# Mutating a minibinder against the di-iron protein Ric

The target was Ric, the iron-sulfur cluster repair di-iron protein from Erysipelotrichaceae.

Target sequence: MTIKEYIQEHQERLDLYTKAIVKAHGQHHPEVYEVRELYKEIEMRSLHDQDVQQALTKLKTVTSDFAVPSDVCQTFLQTYEMLGELAEIAASERQSAC

Starting binder sequence: SNEVIQRIMQMYDDLRAFLKEQAEKYKGTKKLKKAKKMMDSNYDDFLELLAELDPDDDKKKIKELKKRVKDIRKELLKIFNQ

Computed backbone of the complex, before any changes:
Amino acid sequence: MTIKEYIQEHQERLDLYTKAIVKAHGQHHPEVYEVRELYKEIEMRSLHDQDVQQALTKLKTVTSDFAVPSDVCQTFLQTYEMLGELAEIAASERQSAC
Amino acid sequence: SNEVIQRIMQMYDDLRAFLKEQAEKYKGTKKLKKAKKMMDSNYDDFLELLAELDPDDDKKKIKELKKRVKDIRKELLKIFNQ
């Protein structure tokens, strides 16, 4: 599975979920604003066959390697799980390209 | 504000916590499979409404979201009481 294939399958949910956690948790977890912006950048770049690695690196940093805070809802957890899967797929693609 | 949205999401998470408790009791049953599918299919519709919510101006939408959670609770109880 490629990054593009993953995004094509999950982009509706990822767009919805990142928007929802910004609305619900943006005051106490302001990093989720950047998480959503980085996801939307990765979405756009992937669908236009552009490189996503810089945005993914920033995403791993901003999320502290997809660490879920203890004071958030299940939607937040599911969002970071999907983004973590995206990052693992990207790592596998780099290995295969070598 | 964020607090209204967090309270509405907490109502749904309380249903998820209830389902998690039932999952141990009903492990491997058709009841549990049906309950999980019903919860999953309703959650995305719930989030679509919530993501567009303006908590200061959308009192009707707030009432609709709360009613949706209450209706899902009723259906969940019906599944496990059959």

All structures and binding changes described here were predicted by computation, and none was measured.

## N2D/R16H/A51K

With N2D/R16H/A51K, the binder was predicted to hold the target far less firmly than the starting sequence, which remained the working design. On the binder's first helix, N2 had hydrogen-bonded to the backbone of target K23 and Q27, and R16 had rested against target Q74. On its second helix, A51 had met target K19.

The mutant could not be placed reliably on the target. An aspartate cannot donate hydrogen bonds as asparagine does, and a lysine beside target K19 might be repelled, but no single mutation could be blamed.

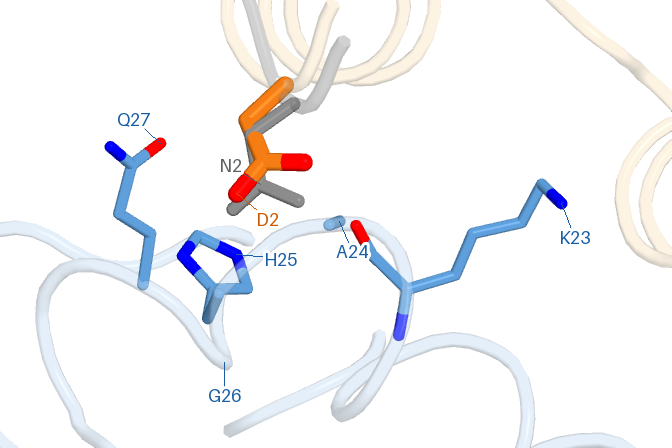
N2D beside target K23, A24 and Q27, with the old side chain in gray, the new one in orange and the target's residues in blue. Only one of the repeated predictions is pictured each time, with dashes for its possible hydrogen bonds; some don't hold up in repeat predictions, and the text doesn't count them.

## N2S/E3D/L53I

Introduced into the binder, N2S/E3D/L53I improved the predicted affinity, and this became the working design. S2 gave up the asparagine's backbone bonds but sat against target A24 and hydrogen-bonded to target Q27. D3 formed a hydrogen bond to target H28, where E3 had found no steady partner. In the loop, I53 kept the main-chain bond to target K23.

Elsewhere, binder Q6 moved its hydrogen bond from the backbone of target A24 to that of target D71, and binder L50 settled against target A20. The gain belonged to the three mutations as a set.

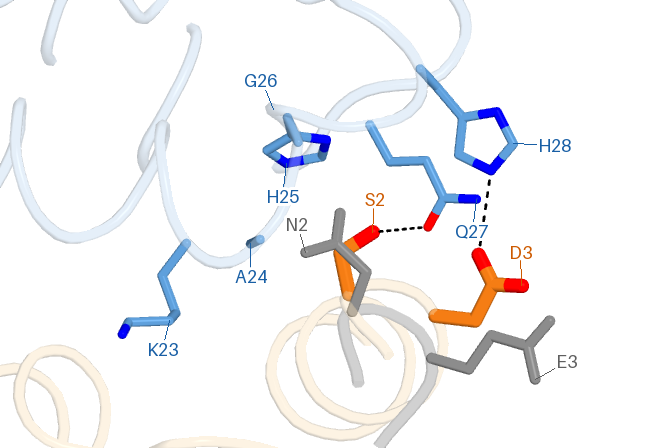
N2S and E3D beside the target stretch from K23 to H28.

## D13W/R16L/I53K

D13W/R16L/I53K sent computed binding sharply down relative to the working design, and no trustworthy complex emerged. Binder D13 had both touched target Q74 and hydrogen-bonded to its backbone, R16 had leaned on the same glutamine, and I53 had bonded to target K23. A bulky tryptophan could hardly replace the aspartate as an acceptor, and K53 would put a positive charge near a target lysine. Either could have contributed, as could R16L.

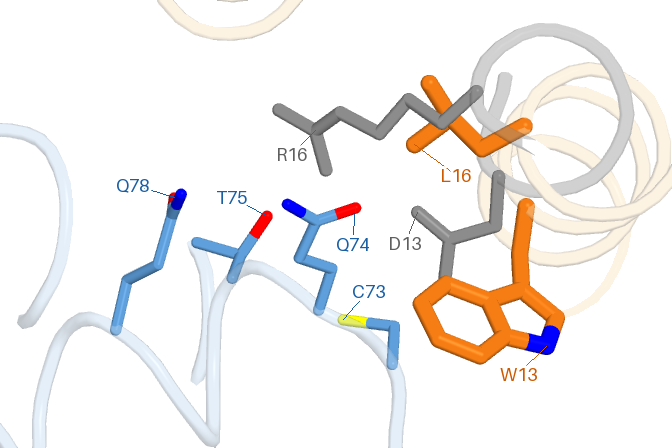
D13W and R16L with target C73, Q74, T75 and Q78.

## R16F

The binder bearing R16F was predicted to stick to the target worse than the working design. The phenylalanine still lay against target Q74, as the arginine had, but binder L50 lost its contact with target A20. That suggested a small shift in how the binder was seated, and the mutation was not kept.

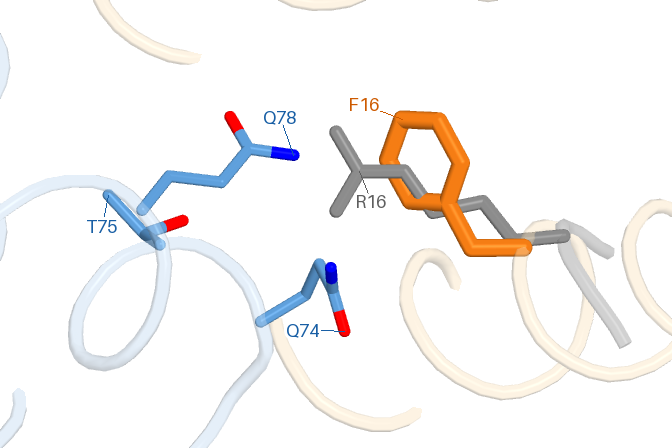
R16F with target Q74, T75 and Q78.

## M9I

The modelled outcome of M9I was a loss of binding. The binder's methionine had stretched across target A24, C73 and T75, whereas isoleucine reached only C73. Binder S2 also came away from target A24. Both side chains are hydrophobic, so the likely difference was shape: a long, flexible chain could span a patch that a shorter, branched one could not.

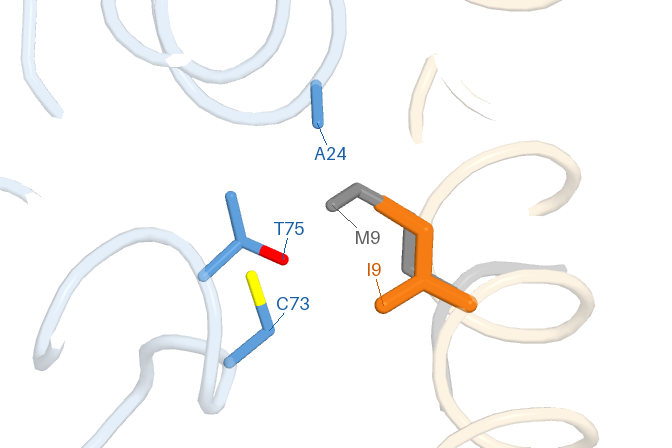
M9I with target A24, C73 and T75.

## L47T

L47T left the binder, by prediction, binding far less tightly. The leucine on the second helix had nestled against target L16 and Y17, and with threonine there the binder had no dependable docking position. Because this mutation came alone, it pointed to L47 as a hydrophobic anchor, for which threonine was presumably too small and too polar.

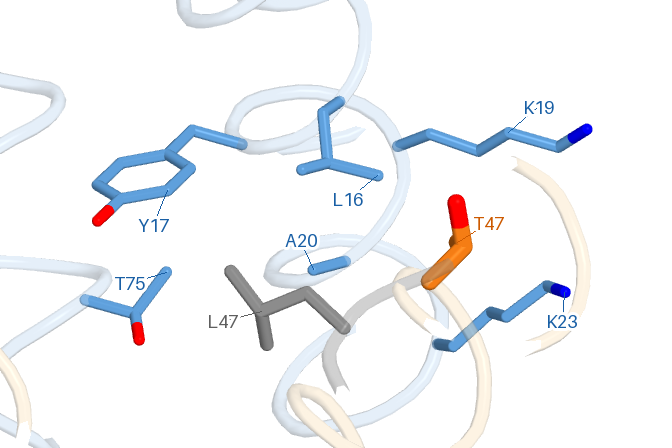
L47T among target residues including L16, Y17 and A20.

## E48R

With E48R, the binder was expected to hold the target about as firmly as before. Binder E48 had touched target L16 while sitting near the like charge of target E12. Arginine preserved the L16 contact and made a salt bridge to E12. The more attractive pairing brought no clear benefit, perhaps because water and salt screen charges at a protein's surface, and E48 stayed.

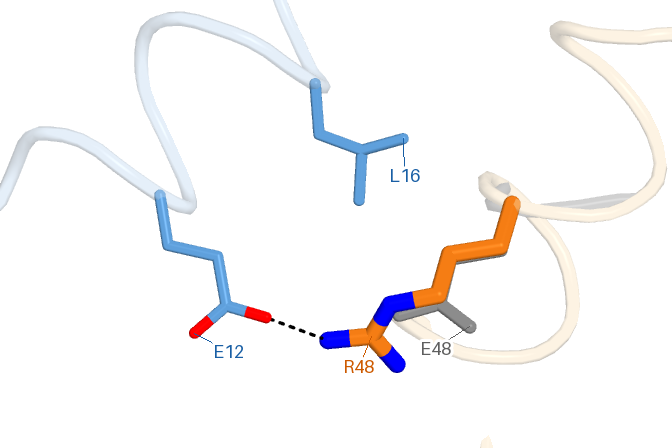
E48R with target E12 and L16.

## R16Y

Once introduced, R16Y compromised the computed affinity. Tyrosine took over the arginine's contact with target Q74. Binder Y43 gained a hydrogen bond to the backbone of target T75, while binder Q6 lost its bond to the backbone of target D71. As with phenylalanine, an aromatic ring in this working design seemed to disturb contacts some distance away.

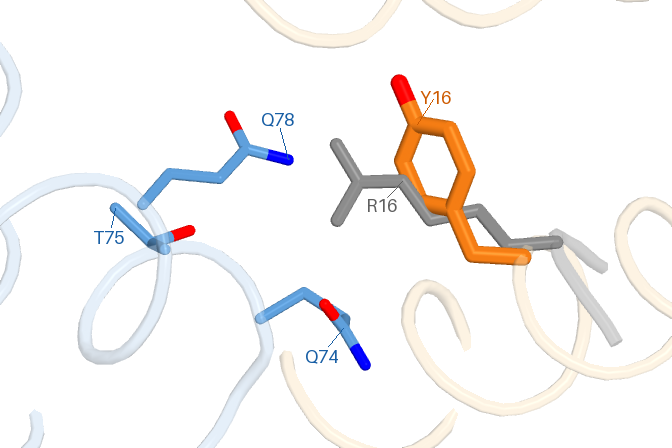
R16Y with target Q74, T75 and Q78.

## R16K/L47D/L50A

R16K/L47D/L50A put predicted binding far below that of the working design, with no convincing arrangement of the two proteins. Binder R16 had contacted target Q74, L47 had covered target L16 and Y17, and L50 had met target A20. Given the threonine result, a charged aspartate at 47 was the obvious suspect, although the other two mutations may have added to the loss.

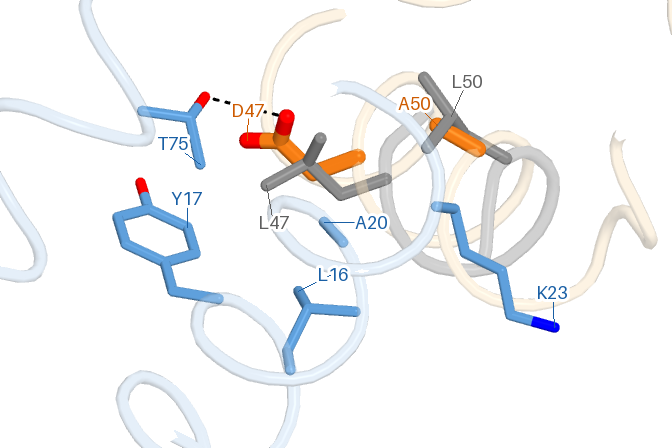
L47D and L50A with target L16, Y17, A20, K23 and T75.

## I5V

The binder bearing I5V stuck to the modelled target about as well as the working design. Valine reached target K23 and A24 just as isoleucine had, so the extra carbon appeared to contribute little. The working design kept I5.

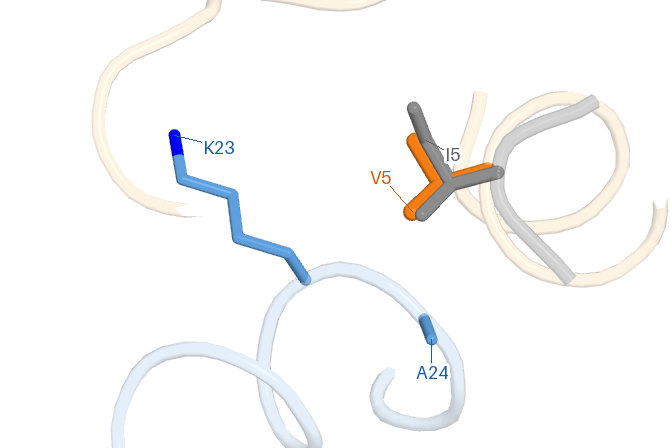
I5V with target K23 and A24.

## I5Y

The predicted result of I5Y was a loss of binding. Tyrosine maintained the contacts with target K23 and A24, but its surroundings rearranged. Binder Q6 left the backbone of target D71 to lie against target A24 and bond to its backbone, binder D3 lost target H28, and binder L50 lost target A20. Since valine had been tolerated, the ring was plausibly too bulky to fit without displacing its neighbours.

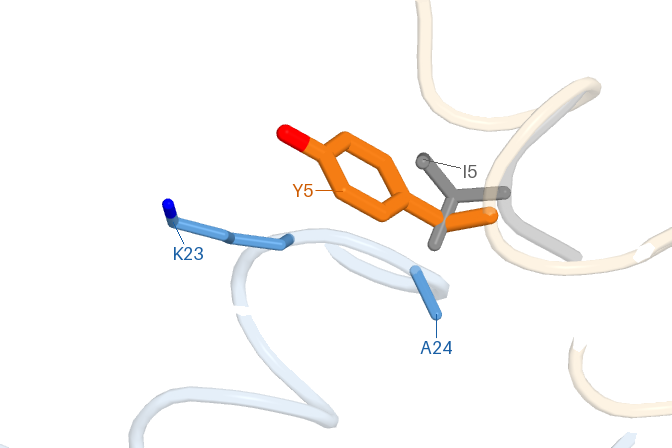
I5Y with target K23 and A24.

## Q6M

Q6M was computed to leave the binder binding about as tightly. The glutamine had touched target H25 and hydrogen-bonded to the backbone of target D71, while methionine lay across target A24 and H25 without that bond. Added nonpolar contact may have offset the lost polar one. Q6 was retained.

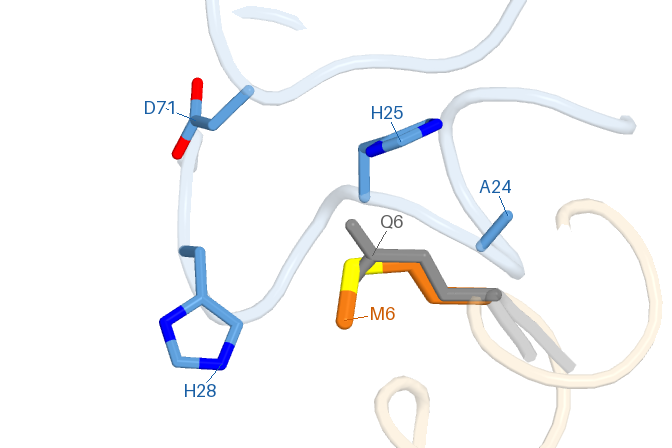
Q6M with target A24, H25, H28 and D71.

## E48V

With E48V, the binder's predicted hold on the target was essentially unchanged, and the mutation was not adopted. Valine removed the negative charge near target E12 and still touched target L16. Acidic, basic and nonpolar residues had now performed alike here, all contacting L16, which suggested that charge mattered little at this position.

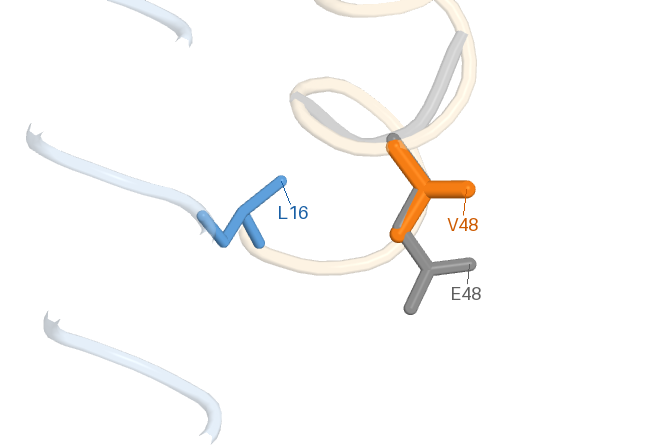
E48V with target L16.

## D44Q

Placed in the binder's second helix, D44Q gave an improved predicted affinity and joined the working design. The aspartate had formed a salt bridge with target R13, whereas the glutamine only grazed target E12 and L16. These contacts did not readily explain the gain. One possibility was that a neutral amide was easier to accommodate than a carboxylate beside an acidic residue and a leucine.

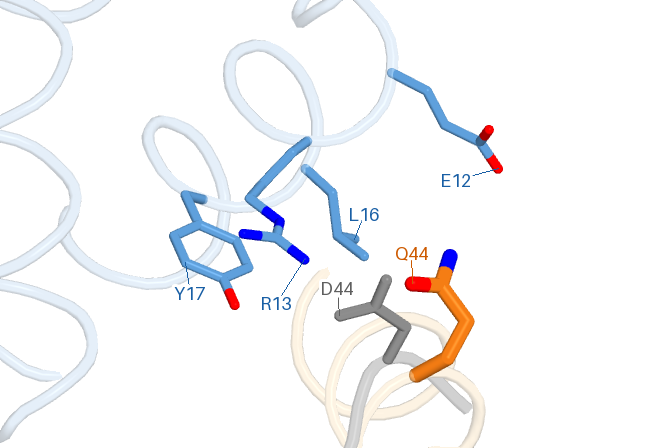
D44Q with target E12, R13, L16 and Y17.

## I5V after D44Q

I5V on the updated binder left computed binding flat against the working design. In this background isoleucine contacted only target A24, and valine did the same. Either aliphatic side chain again seemed adequate, and I5 stayed.

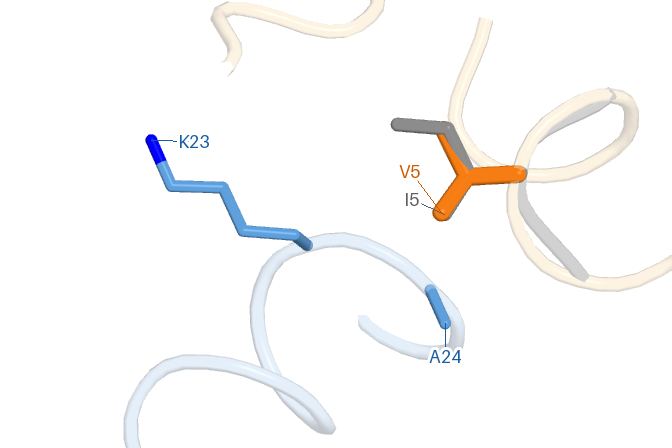
I5V beside target K23 and A24.

## V4E

The binder bearing V4E was predicted to stick better than the working design, and it took that design's place. Neither valine nor glutamate made a lasting contact with the target. The new interactions lay around target K23: binder S2 hydrogen-bonded to its backbone, and the main chains of binder L50 and A51 also bonded to that lysine. The effect was apparently indirect, perhaps because glutamate suits the start of a helix better than valine does.

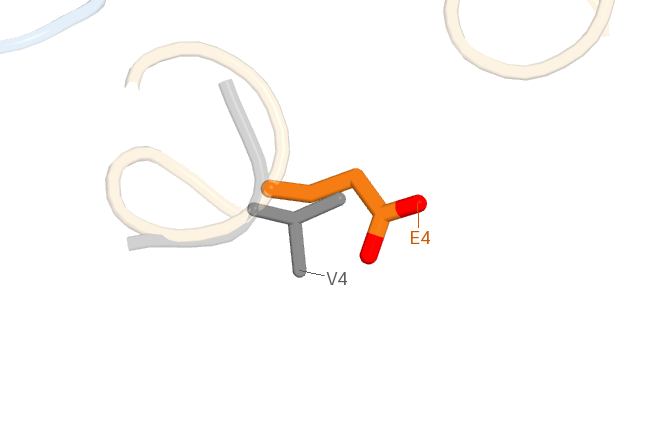
V4E on the binder, with no target residue near enough to be drawn.

## D71A

The computed outcome of D71A was no real change in binding. The binder's D71, distinct from the target residue of the same name, lay on the third helix. Neither it nor the alanine engaged the target steadily, and the mutation was not carried forward.

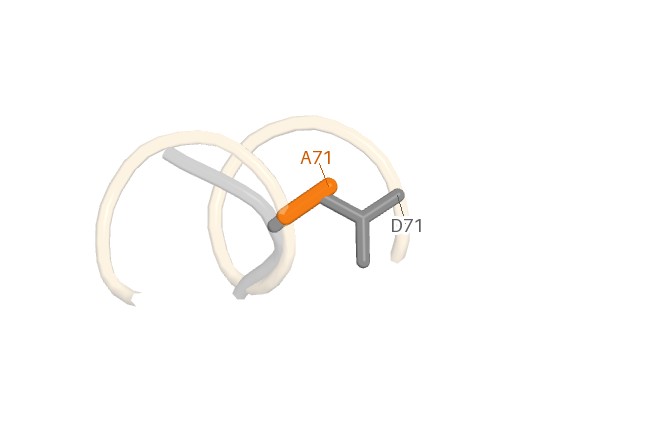
D71A on the binder, with no target residue close enough to appear.

## I53L

I53L was predicted to leave the binder binding less tightly, so isoleucine stayed. The restored leucine kept the loop's main-chain bond to target K23, but binder L50 lost its own bond to that lysine and binder Q6 drew away from target A24. This reversal isolated one of the earlier three mutations and showed that isoleucine was favored, at least in this background. Its branching near the backbone may have helped shape the loop.

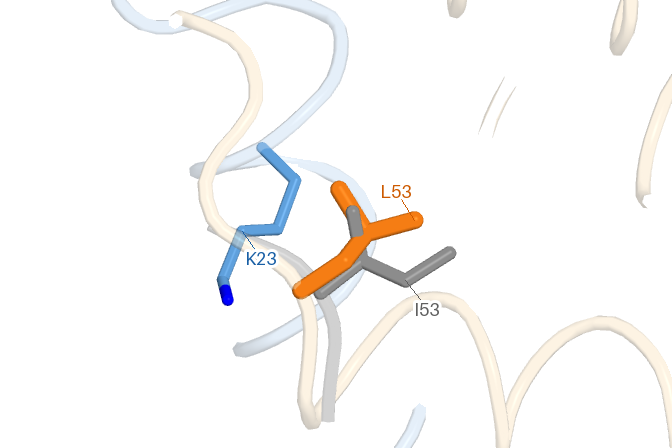
I53L with target K23.

## R16F after D44Q and V4E

With R16F, the binder was now predicted to hold the target more firmly, and the mutation was kept. By this stage the arginine only brushed target Q74 and T75, and the phenylalanine had no persistent target contact, so the contacts offered no explanation. The same mutation had been unfavorable before D44Q and V4E were present, which indicated that its effect depended on the rest of the sequence.

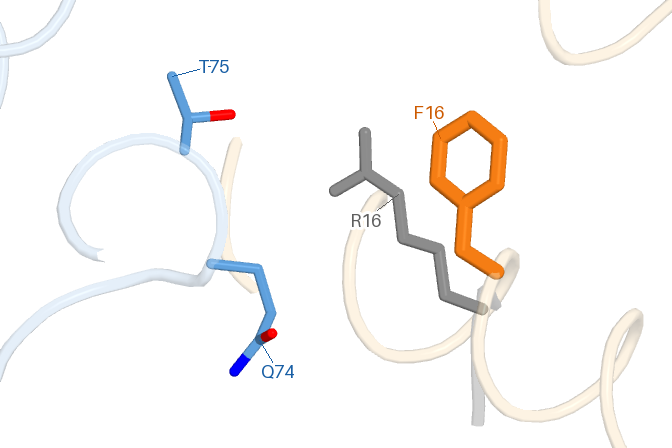
R16F with target Q74 and T75.

## N2S/E3D/V4E/R16F/D44Q/L53I

The best design overall carried N2S/E3D/V4E/R16F/D44Q/L53I. It was predicted to bind far better than the starting binder, and its interface was modelled with confidence.

Final binder sequence: SSDEIQRIMQMYDDLFAFLKEQAEKYKGTKKLKKAKKMMDSNYQDFLELLAEIDPDDDKKKIKELKKRVKDIRKELLKIFNQ

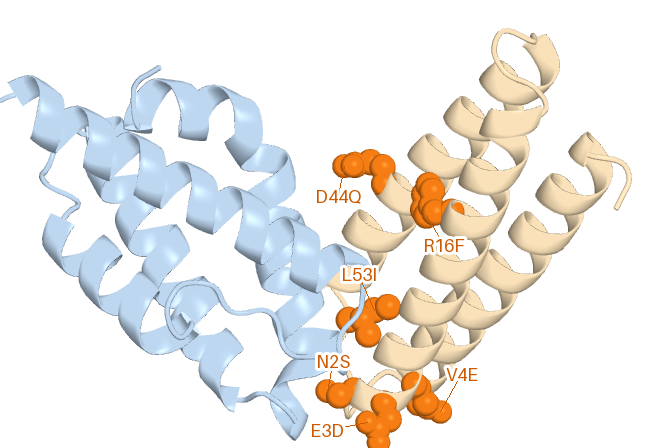
The final complex, with the target in pale blue, the binder in pale orange and the side chains that differ from the start as orange spheres.

For this target, the predictions favored nonpolar contacts from the binder's first two helices. Leucine at 47 covered target L16 and Y17, and a long methionine at 9 reached target C73 and T75. A modest aliphatic residue at 5 fitted against target K23 and A24, while binder L50, never mutated alone, lay on target A20 and K23.

Hydrogen bonds surrounded these contacts. Target K23 was the hub, bonded by binder S2 and by the main chain at binder positions 50, 51 and 53, with isoleucine preferred over leucine at 53. Glutamine was favored over aspartate at 44 and ended up bonded to target E12. Binder D3, D13 and Y43 bonded to target H28, the Q74 backbone and T75, respectively, though their separate contributions were not tested.

The predictions argued against a small polar residue at binder position 47, a shorter branched one at 9 and a bulky ring at 5. Positions 6, 48 and 71 tolerated the mutations tried, and an added salt bridge at 48 earned nothing. Glutamate at 4 and phenylalanine at 16 were favored without steady contact with the target, the latter only once D44Q and V4E were in place.